Target, small ribosomal subunit protein bS20 from Bacteria division WOR-3: MLAKKSISSLKRERQNKRRRVRNRSRRAALKTALKRFQTVKSKAEAEKLLDDVQSTIDRSARHNIIHRNTARRLKSRIAREVAQLH

Starting nanobody: DVQLVESGGGLVQAGGSLRLSCAASGFTVEYNDMYWGRQAPGKGREWVSGISRGGGDTAYASSVKGRFTISRDNAKNTLYLQMNNLKPEDTALYYCVKFDLALMLNPEDEADAGYWGQGTQVTVSS

Folding the sequences together gives this model.
């Protein structure tokens, strides 16, 4: 139980740290994209951002930052919001 | 920093009217989906009425439809709830809520997604 950590265990710990940093950055980028989309007032402005925010959501699902069901709900909500803007 | 300050609550007799106000700062009301929620004593939070950003489509809970009107004044950055024909069952702490897409990222938070003010008390006597 109190044996020294193995070389493979230390390597695994370094890999896990890098993965956690990368995942936090990806989640922050998703939040930034959602915030940018929420700050536009007009349909024309929202439509300019639509491809970028949808791509960011899809990338986030592919990298397991969010569940695919969450991604589906977000895209549905965004499409509805664009339809309601003038 | 998002701030929501509700006002306009009070004690009113059944059949009466009140207008609630929500002064918002740290964001633009017009660019955000906004709603009113309420919490009656000993009960959970209840969605009451919402207004969508931009064009301002409105929706109402069935219990208040036809009696309550949600509106906003974009120049004053303020959300309103006109409450008519008040009933004792409308007694609750009323909250102004700013919806936030980022809160959908955590499914556990979906029911309460948003920034909530401190609330304003509405008490309807019979």
């Amino acid at each position: 139980m109190l044996a020294k950590k193995s070389i493979s265990s230390l390597k695994r710990e370094r890999q896990n740290k890098r993965r956690r940093v990368r995942n936090r950055s990806r989640r922050a980028a998703l939040k930034t994209a959602l915030k940018r989309f929420q700050t536009v007032k007009s349909k024309a402005e929202a439509e300019k951002l639509l491809d970028d925010v949808q791509s960011t959501i899809d990338r986030s699902a592919r990298h397991n930052i969010i569940h695919r069901n969450t991604a589906r709900r977000l895209k549905s909500r965004i499409a509805r919001e664009v339809a309601q803007l003038h | 920093d998002v701030q929501l300050v509700e006002s306009g609550g009070g004690l009113v007799q059944a059949g009466g009217s009140l207008r609630l106000s929500c002064a918002a700062s740290g964001f633009t009301v017009e660019y955000n989906d906004m709603y009113w929620g309420r919490q009656a004593p000993g009960k959970g939070r209840e969605w009451v009425s919402g207004i969508s950003r931009g064009g301002g489509d409105t929706a109402y809970a069935s219990s208040v439809k036809g009696r309550f009107t949600i509106s906003r004044d974009n120049a004053k950055n303020t959300l309103y709830l006109q409450m008519n024909n008040l009933k004792p069952e409308d007694t609750a702490l009323y909250y102004c809520v700013k919806f936030d897409l980022a809160l959908m990222l955590n499914p556990e938070d979906e029911a309460d997604a948003g920034y909530w003010g401190q609330g304003t008390q509405v008490t309807v006597s019979s």

The site was a mostly helical surface where arginines and lysines flanked hydrophobic residues such as target Leu30, Leu34 and Leu74. Both chains are numbered sequentially, with no antibody numbering scheme. Every structure and binding outcome here was computed, not measured.

At the start, the binder's CDR3 lay across those leucines and target Arg27, Arg73 and Arg77. CDR1 met target Thr39, Lys41 and Arg77, and Arg53 of CDR2 paired with target Glu81. Each mutant was compared with the reference, the best design up to that point.

The first mutant combined p.Asp57Trp in CDR2 with p.Phe99Val in CDR3, and was predicted to harm binding. Asp57 had only grazed target Gln84, while Phe99 had rested against target Arg77. The mutant could not be placed reliably, and either the added bulk or the lost ring may have been responsible.

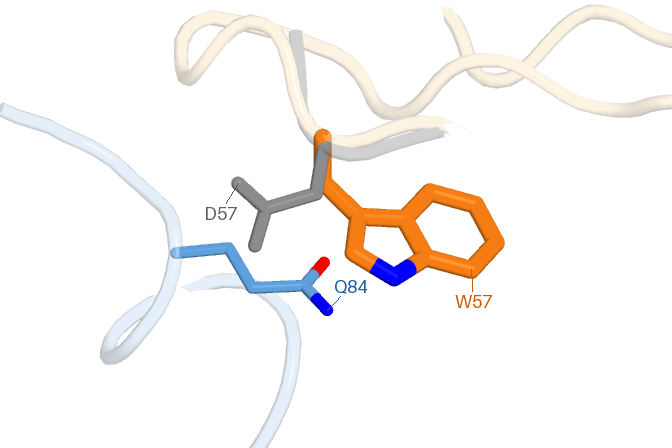
The p.Asp57Trp swap overlaid on the reference pose near target Gln84, with the old side chain gray, the new one orange and target residues blue. Dashes in these pictures mark polar contacts in a single prediction; the text goes by what most predictions agree on, which may be fewer bonds.

The modeled complex suggested that p.Asn106Thr, in CDR3, left binding about the same. Asn106 had hydrogen-bonded to target Arg27, whereas threonine found no lasting partner, so that bond seemed dispensable. The reference stayed.

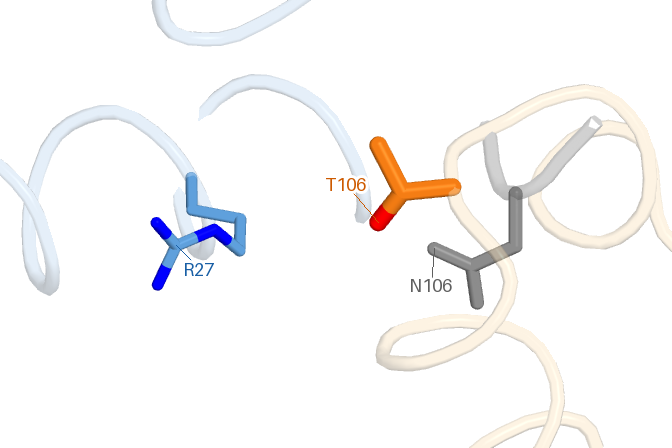
The p.Asn106Thr swap beside target Arg27.

Given p.Met104Leu in CDR3, the model expected diminished binding. Met104 had lain against target Arg73, Leu74 and Arg77, and leucine yielded no dependable pose. Both are hydrophobic, so methionine's flexible, unbranched shape may have mattered.

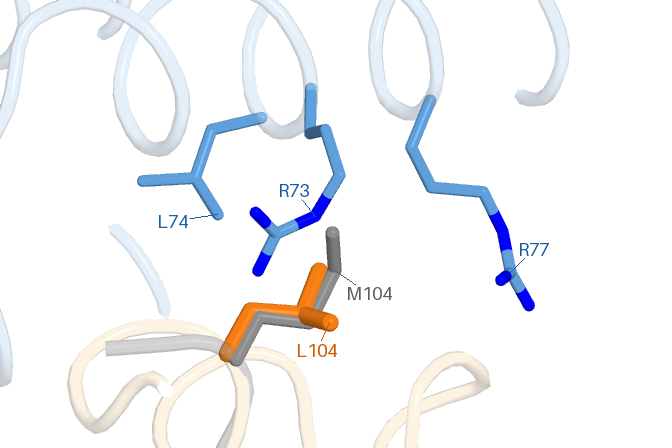
The p.Met104Leu swap among target Arg73, Leu74 and Arg77.

Pairing p.Asp33Trp in CDR1 with p.Phe99Ser was likely detrimental to binding. Asp33 had formed a salt bridge with target Arg77, despite sitting near the like-charged target Glu81. The mutant removed both that charge and the ring against Arg77, and its placement was uncertain. Neither swap could be blamed individually.

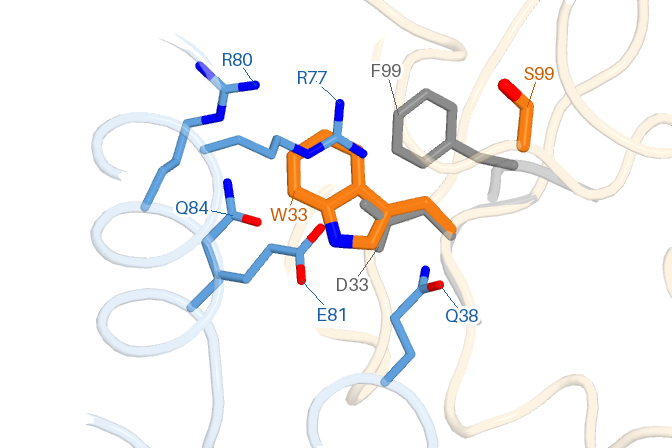
The p.Asp33Trp and p.Phe99Ser swaps overlaid on the reference pose near target Arg77, Arg80 and Glu81.

For predicted binding, p.Tyr31Trp in CDR1 was strongly beneficial, and this mutant became the reference. Tyr31 had touched target Thr39 and Lys41, while Trp31 rested on Lys41 alone. A broad indole can cover a lysine side chain well, but the local contacts did not explain so large a gain.

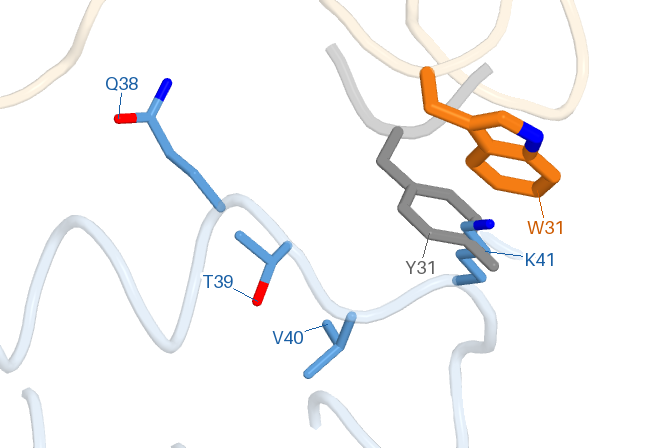
The p.Tyr31Trp swap beside target Thr39, Val40 and Lys41.

Modeling suggested that p.Asp57Leu loosened binding greatly. In the new reference Asp57 leaned on target Gln84, and leucine did too. However, binder Arg53 lost its hydrogen bonds to the backbone of target Phe37 and Val40, so the aspartate may have helped hold CDR2 in position.

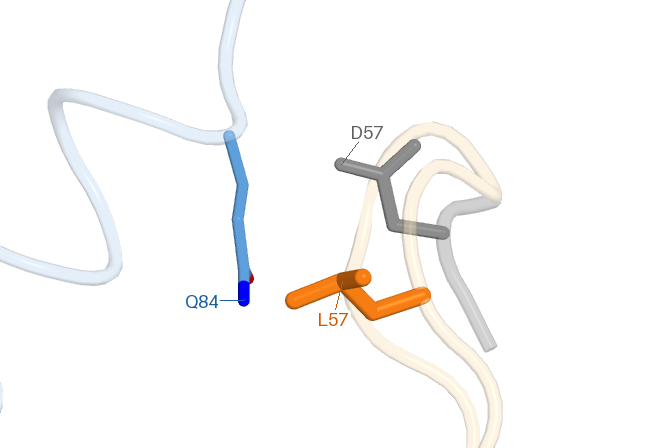
The p.Asp57Leu swap beside target Gln84.

With p.Arg53Ile in CDR2 and p.Leu105Gln in CDR3, the model expected much weaker binding. Arg53 had bonded to the backbone of target Phe37, Gln38 and Val40 and paired with target Glu81. Leu105 had nestled against target Arg27, Leu30, Lys31 and Leu34. No convincing pose remained once the polar anchor became hydrophobic and the hydrophobic one polar.

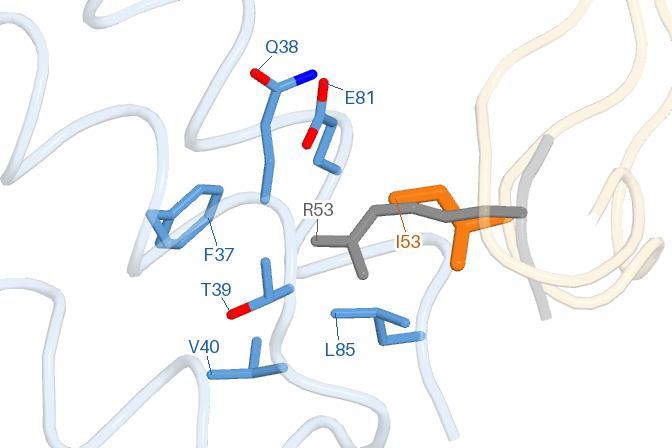
The p.Arg53Ile swap overlaid on the reference pose near target Phe37, Gln38, Val40 and Glu81.

The swap p.Asn106Tyr was likely very detrimental to binding. Tyrosine gave up the hydrogen bond to target Arg27 and only brushed that residue and target Lys31. Threonine had lost the same bond without penalty in the earlier reference, so the large ring was the more plausible problem.

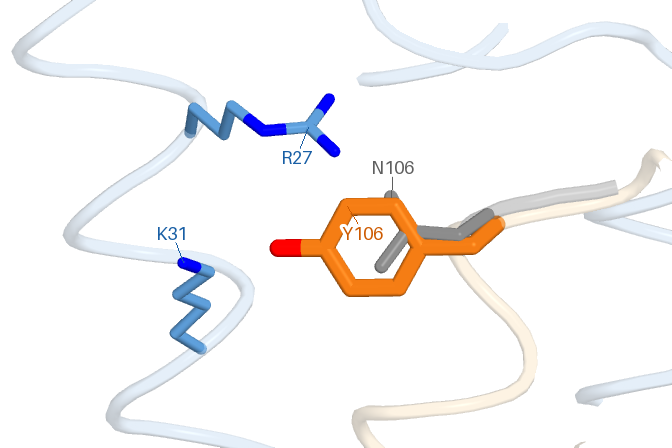
The p.Asn106Tyr swap near target Arg27 and Lys31.

Together, p.Phe99Leu and p.Glu110Ile in CDR3 were predicted to be very harmful. They removed the ring against target Arg77 and the salt bridge from Glu110 to target Arg73, and the complex could not be modeled with confidence. An acid would be expected to suit this basic patch, but its share of the loss was unknown.

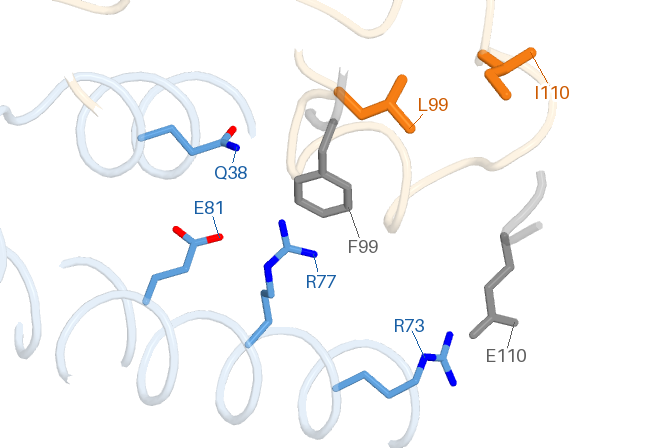
The p.Phe99Leu and p.Glu110Ile swaps near target Arg73, Arg77 and Glu81.

The model suggested that p.Arg53Leu alone loosened binding severely. No trustworthy pose emerged. Leucine could neither donate hydrogen bonds to the target backbone at Phe37, Gln38 and Val40 nor pair with target Glu81, which pointed to arginine's charged tip as an anchor.

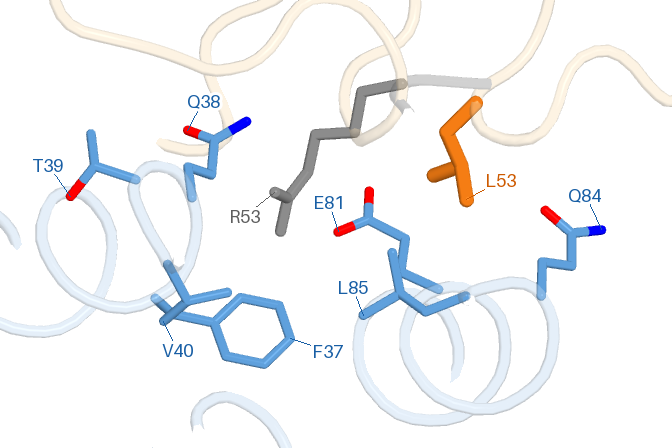
The p.Arg53Leu swap near target Phe37, Gln38, Val40 and Glu81.

Given p.Phe99Glu and p.Leu101His, both in CDR3, the expected binding was greatly diminished. Leu101 had sat against target Leu34, Gln38 and Arg77, with a backbone hydrogen bond to Gln38. Both hydrophobic side chains became polar, and the pose was unresolved. An acid offered to target Arg77 at position 99 did not rescue the pair.

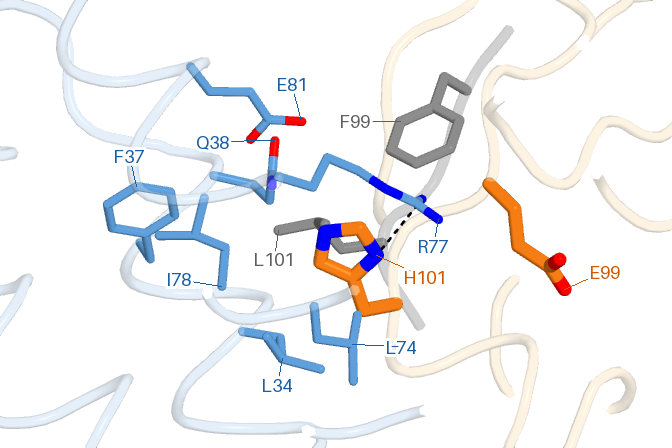
The p.Phe99Glu and p.Leu101His swaps near target Leu34, Gln38, Arg77 and Glu81.

On its own, p.Phe99Leu was likely highly detrimental to binding. Leu99 left target Arg77, touching target Glu81 and making a backbone hydrogen bond to target Gln38 instead. Binder Asp57 picked up target His86, but binder Asp33 and Met104 both lost Arg77. The aromatic ring therefore seemed to organize the contacts around that arginine, consistent with the losses in every other mutant at position 99.

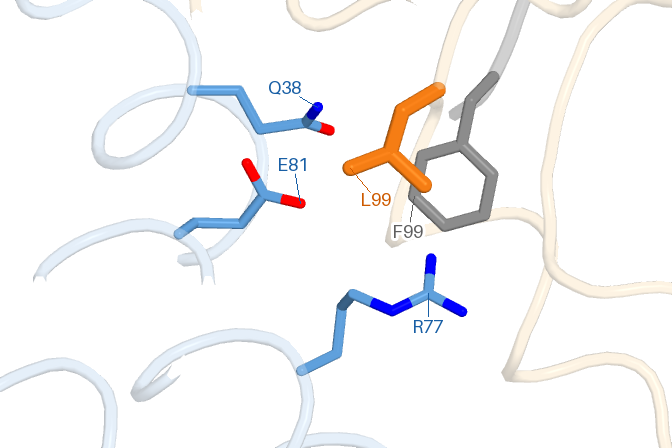
The p.Phe99Leu swap among target Gln38, Arg77 and Glu81.

The combination of p.Ser52Ala in CDR2 and p.Leu105Gly was computed to be very harmful to binding. Ser52 had touched target Gln84, and Leu105 had covered target Leu30 and Leu34. The mutant had no reliable pose. Removing the whole leucine side chain was the larger chemical change, though its effect was not isolated.

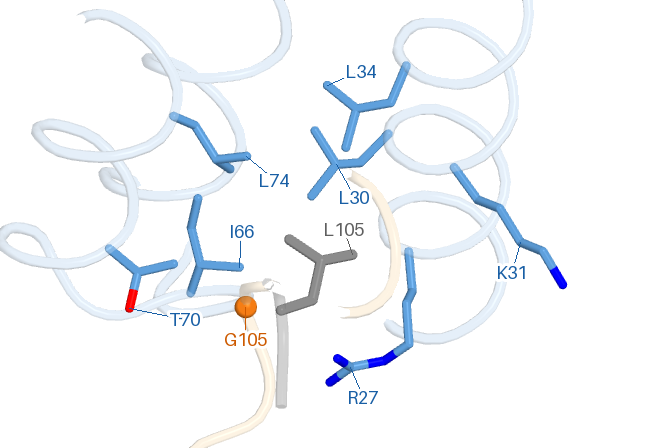
The p.Leu105Gly swap near target Arg27, Leu30, Lys31 and Leu34.

The modeled complex suggested that p.Ala102Val with p.Leu105Ile, both in CDR3, tightened binding greatly, and both entered the reference. Ala102 had scarcely reached target Leu34 and Gln38, whereas Val102 settled against target Lys31 and Lys35. Ile105 kept target Leu30, Lys31 and Leu34 but gave up the packing and backbone hydrogen bond to target Arg27. The branched side chains may have fitted the helix better, since lysine's aliphatic stem offers hydrophobic surface, but the credit belonged to the pair.

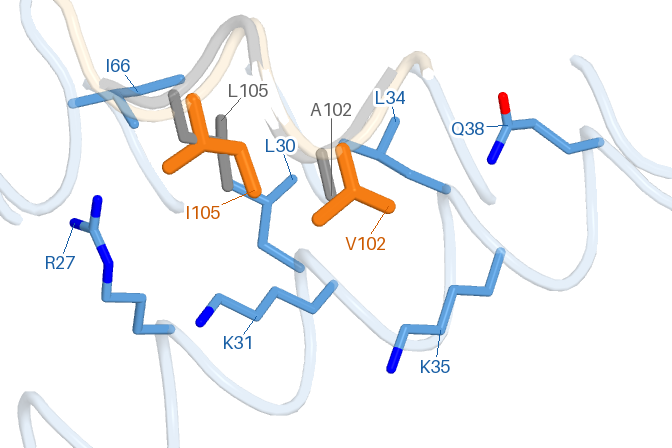
The p.Ala102Val and p.Leu105Ile swaps along target Leu30, Lys31, Leu34 and Lys35.

Given p.Trp31Tyr and p.Leu101Gly, the model expected far poorer binding. Trp31 had rested on target Lys41, and Leu101 by now touched target Leu34, Gln38, Leu74, Arg77 and Ile78. No credible pose was found. Glycine would have left that largely hydrophobic pocket empty, although this mutant could not separate the two swaps.

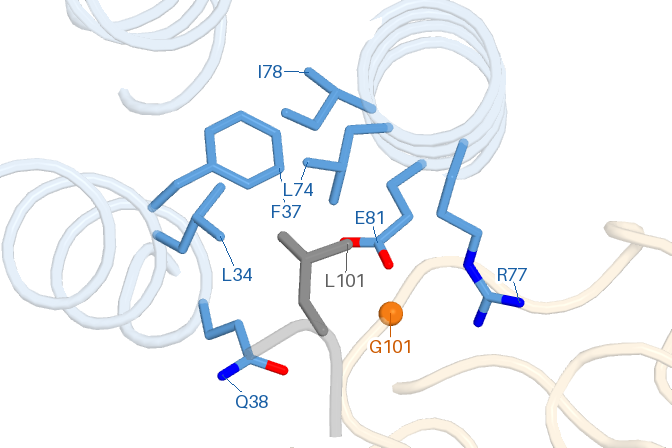
The p.Leu101Gly swap overlaid on the reference pose near target Leu34, Leu74, Arg77 and Ile78.

The CDR3 swap p.Pro107Val was likely beneficial for binding and was carried into the reference. Pro107 had made no persistent contact. Afterward the backbones of binder Val107 and Glu108 hydrogen-bonded to target Arg73, and binder Glu110 gained salt bridges to target Arg77 and Arg80. Removing proline's constraint probably let the loop settle against these arginines.

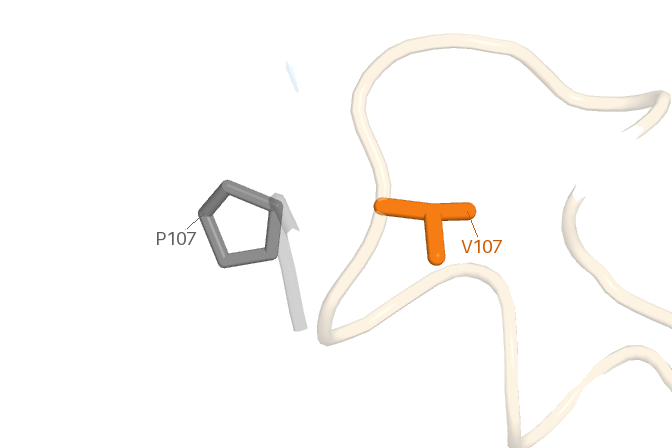
The p.Pro107Val swap, with no target residue near enough to be drawn.

For predicted binding, p.Val102His with p.Val107Trp was harmful. His102 retained target Lys31 and Lys35 and added target Leu34, and Trp107 kept the backbone bond to target Arg73. Elsewhere, binder Arg53 lost its bond to the backbone of target Phe37, and binder Asp100 lost its bond to target Gln38. One or both larger rings may have shifted the binder.

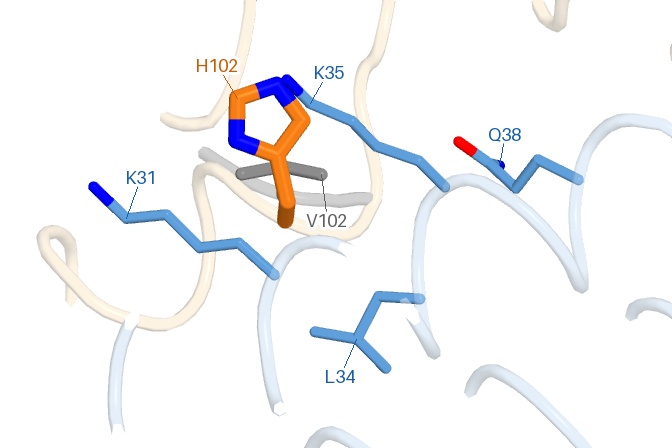
The p.Val102His swap beside target Lys31, Leu34, Lys35 and Gln38.

Modeling suggested that p.Arg53Trp loosened binding sharply. Tryptophan lay against target Lys41 and Leu85, but the bonds to the target backbone and the salt bridge with target Glu81 were gone. As with leucine, hydrophobic bulk apparently could not replace those polar contacts.

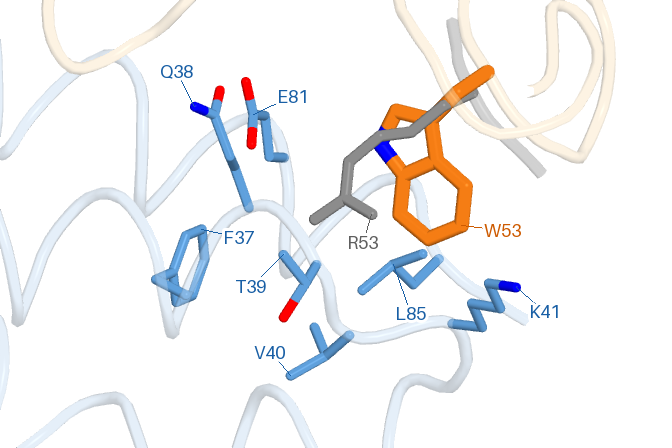
The p.Arg53Trp swap near target Phe37, Lys41, Glu81 and Leu85.

Given p.Trp31Tyr alone, the model expected essentially unaltered binding, and Trp31 stayed. Either ring rested on target Lys41. Tryptophan's earlier advantage thus seemed to depend on context, perhaps fading once CDR3 fitted better. This also made p.Leu101Gly the likelier cause of the loss when the two were combined.

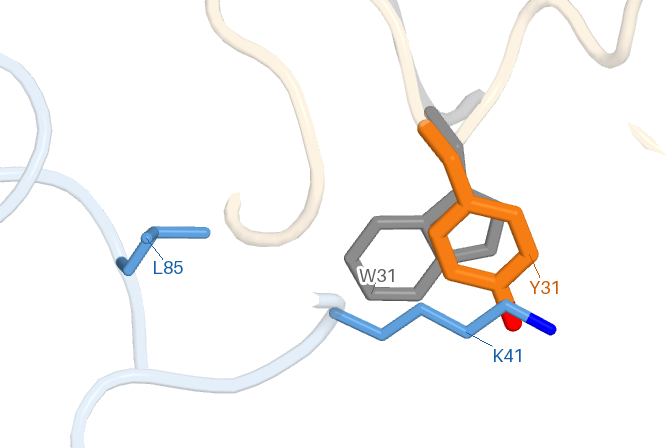
The p.Trp31Tyr swap near target Lys41 and Leu85.

The best design carried p.Tyr31Trp, p.Ala102Val, p.Leu105Ile and p.Pro107Val. It had a confidently modeled interface and was predicted to bind far better than the start.

Final nanobody: DVQLVESGGGLVQAGGSLRLSCAASGFTVEWNDMYWGRQAPGKGREWVSGISRGGGDTAYASSVKGRFTISRDNAKNTLYLQMNNLKPEDTALYYCVKFDLVLMINVEDEADAGYWGQGTQVTVSS

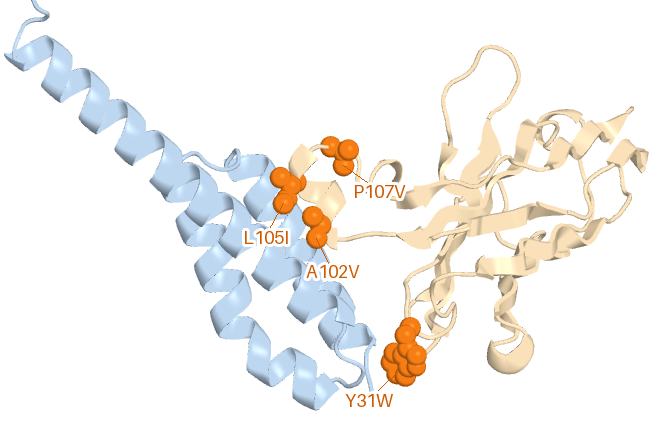
The whole final complex, with the target pale blue, the binder pale orange and the side chains that differ from the start as orange spheres.

Overall, the predictions favored a hydrophobic CDR3 flanked by polar anchors. Single swaps supported keeping binder Arg53 for target Glu81 and the backbone at Phe37, Gln38 and Val40, Phe99 for target Arg77, Met104 for target Arg73, Leu74 and Arg77, and Asp57 beside target Gln84. Paired swaps pointed to Leu101 in the pocket around target Leu34, Leu74 and Ile78, and to branched aliphatic residues at binder positions 102 and 105 along the helix from target Leu30 to Lys35. Valine was preferred to proline at binder position 107, and either tryptophan or tyrosine ultimately served at 31. The binder's Asp33 and Glu110 complemented the target's arginines, though neither was tested alone.

The predictions disfavored hydrophobic replacements at binder positions 53 and 57, loss of the ring at 99, leucine at 104 and a bulky ring at 106. With less certainty, they also disfavored glycine or polar residues at 101 and 105, and large rings at 102 and 107 together.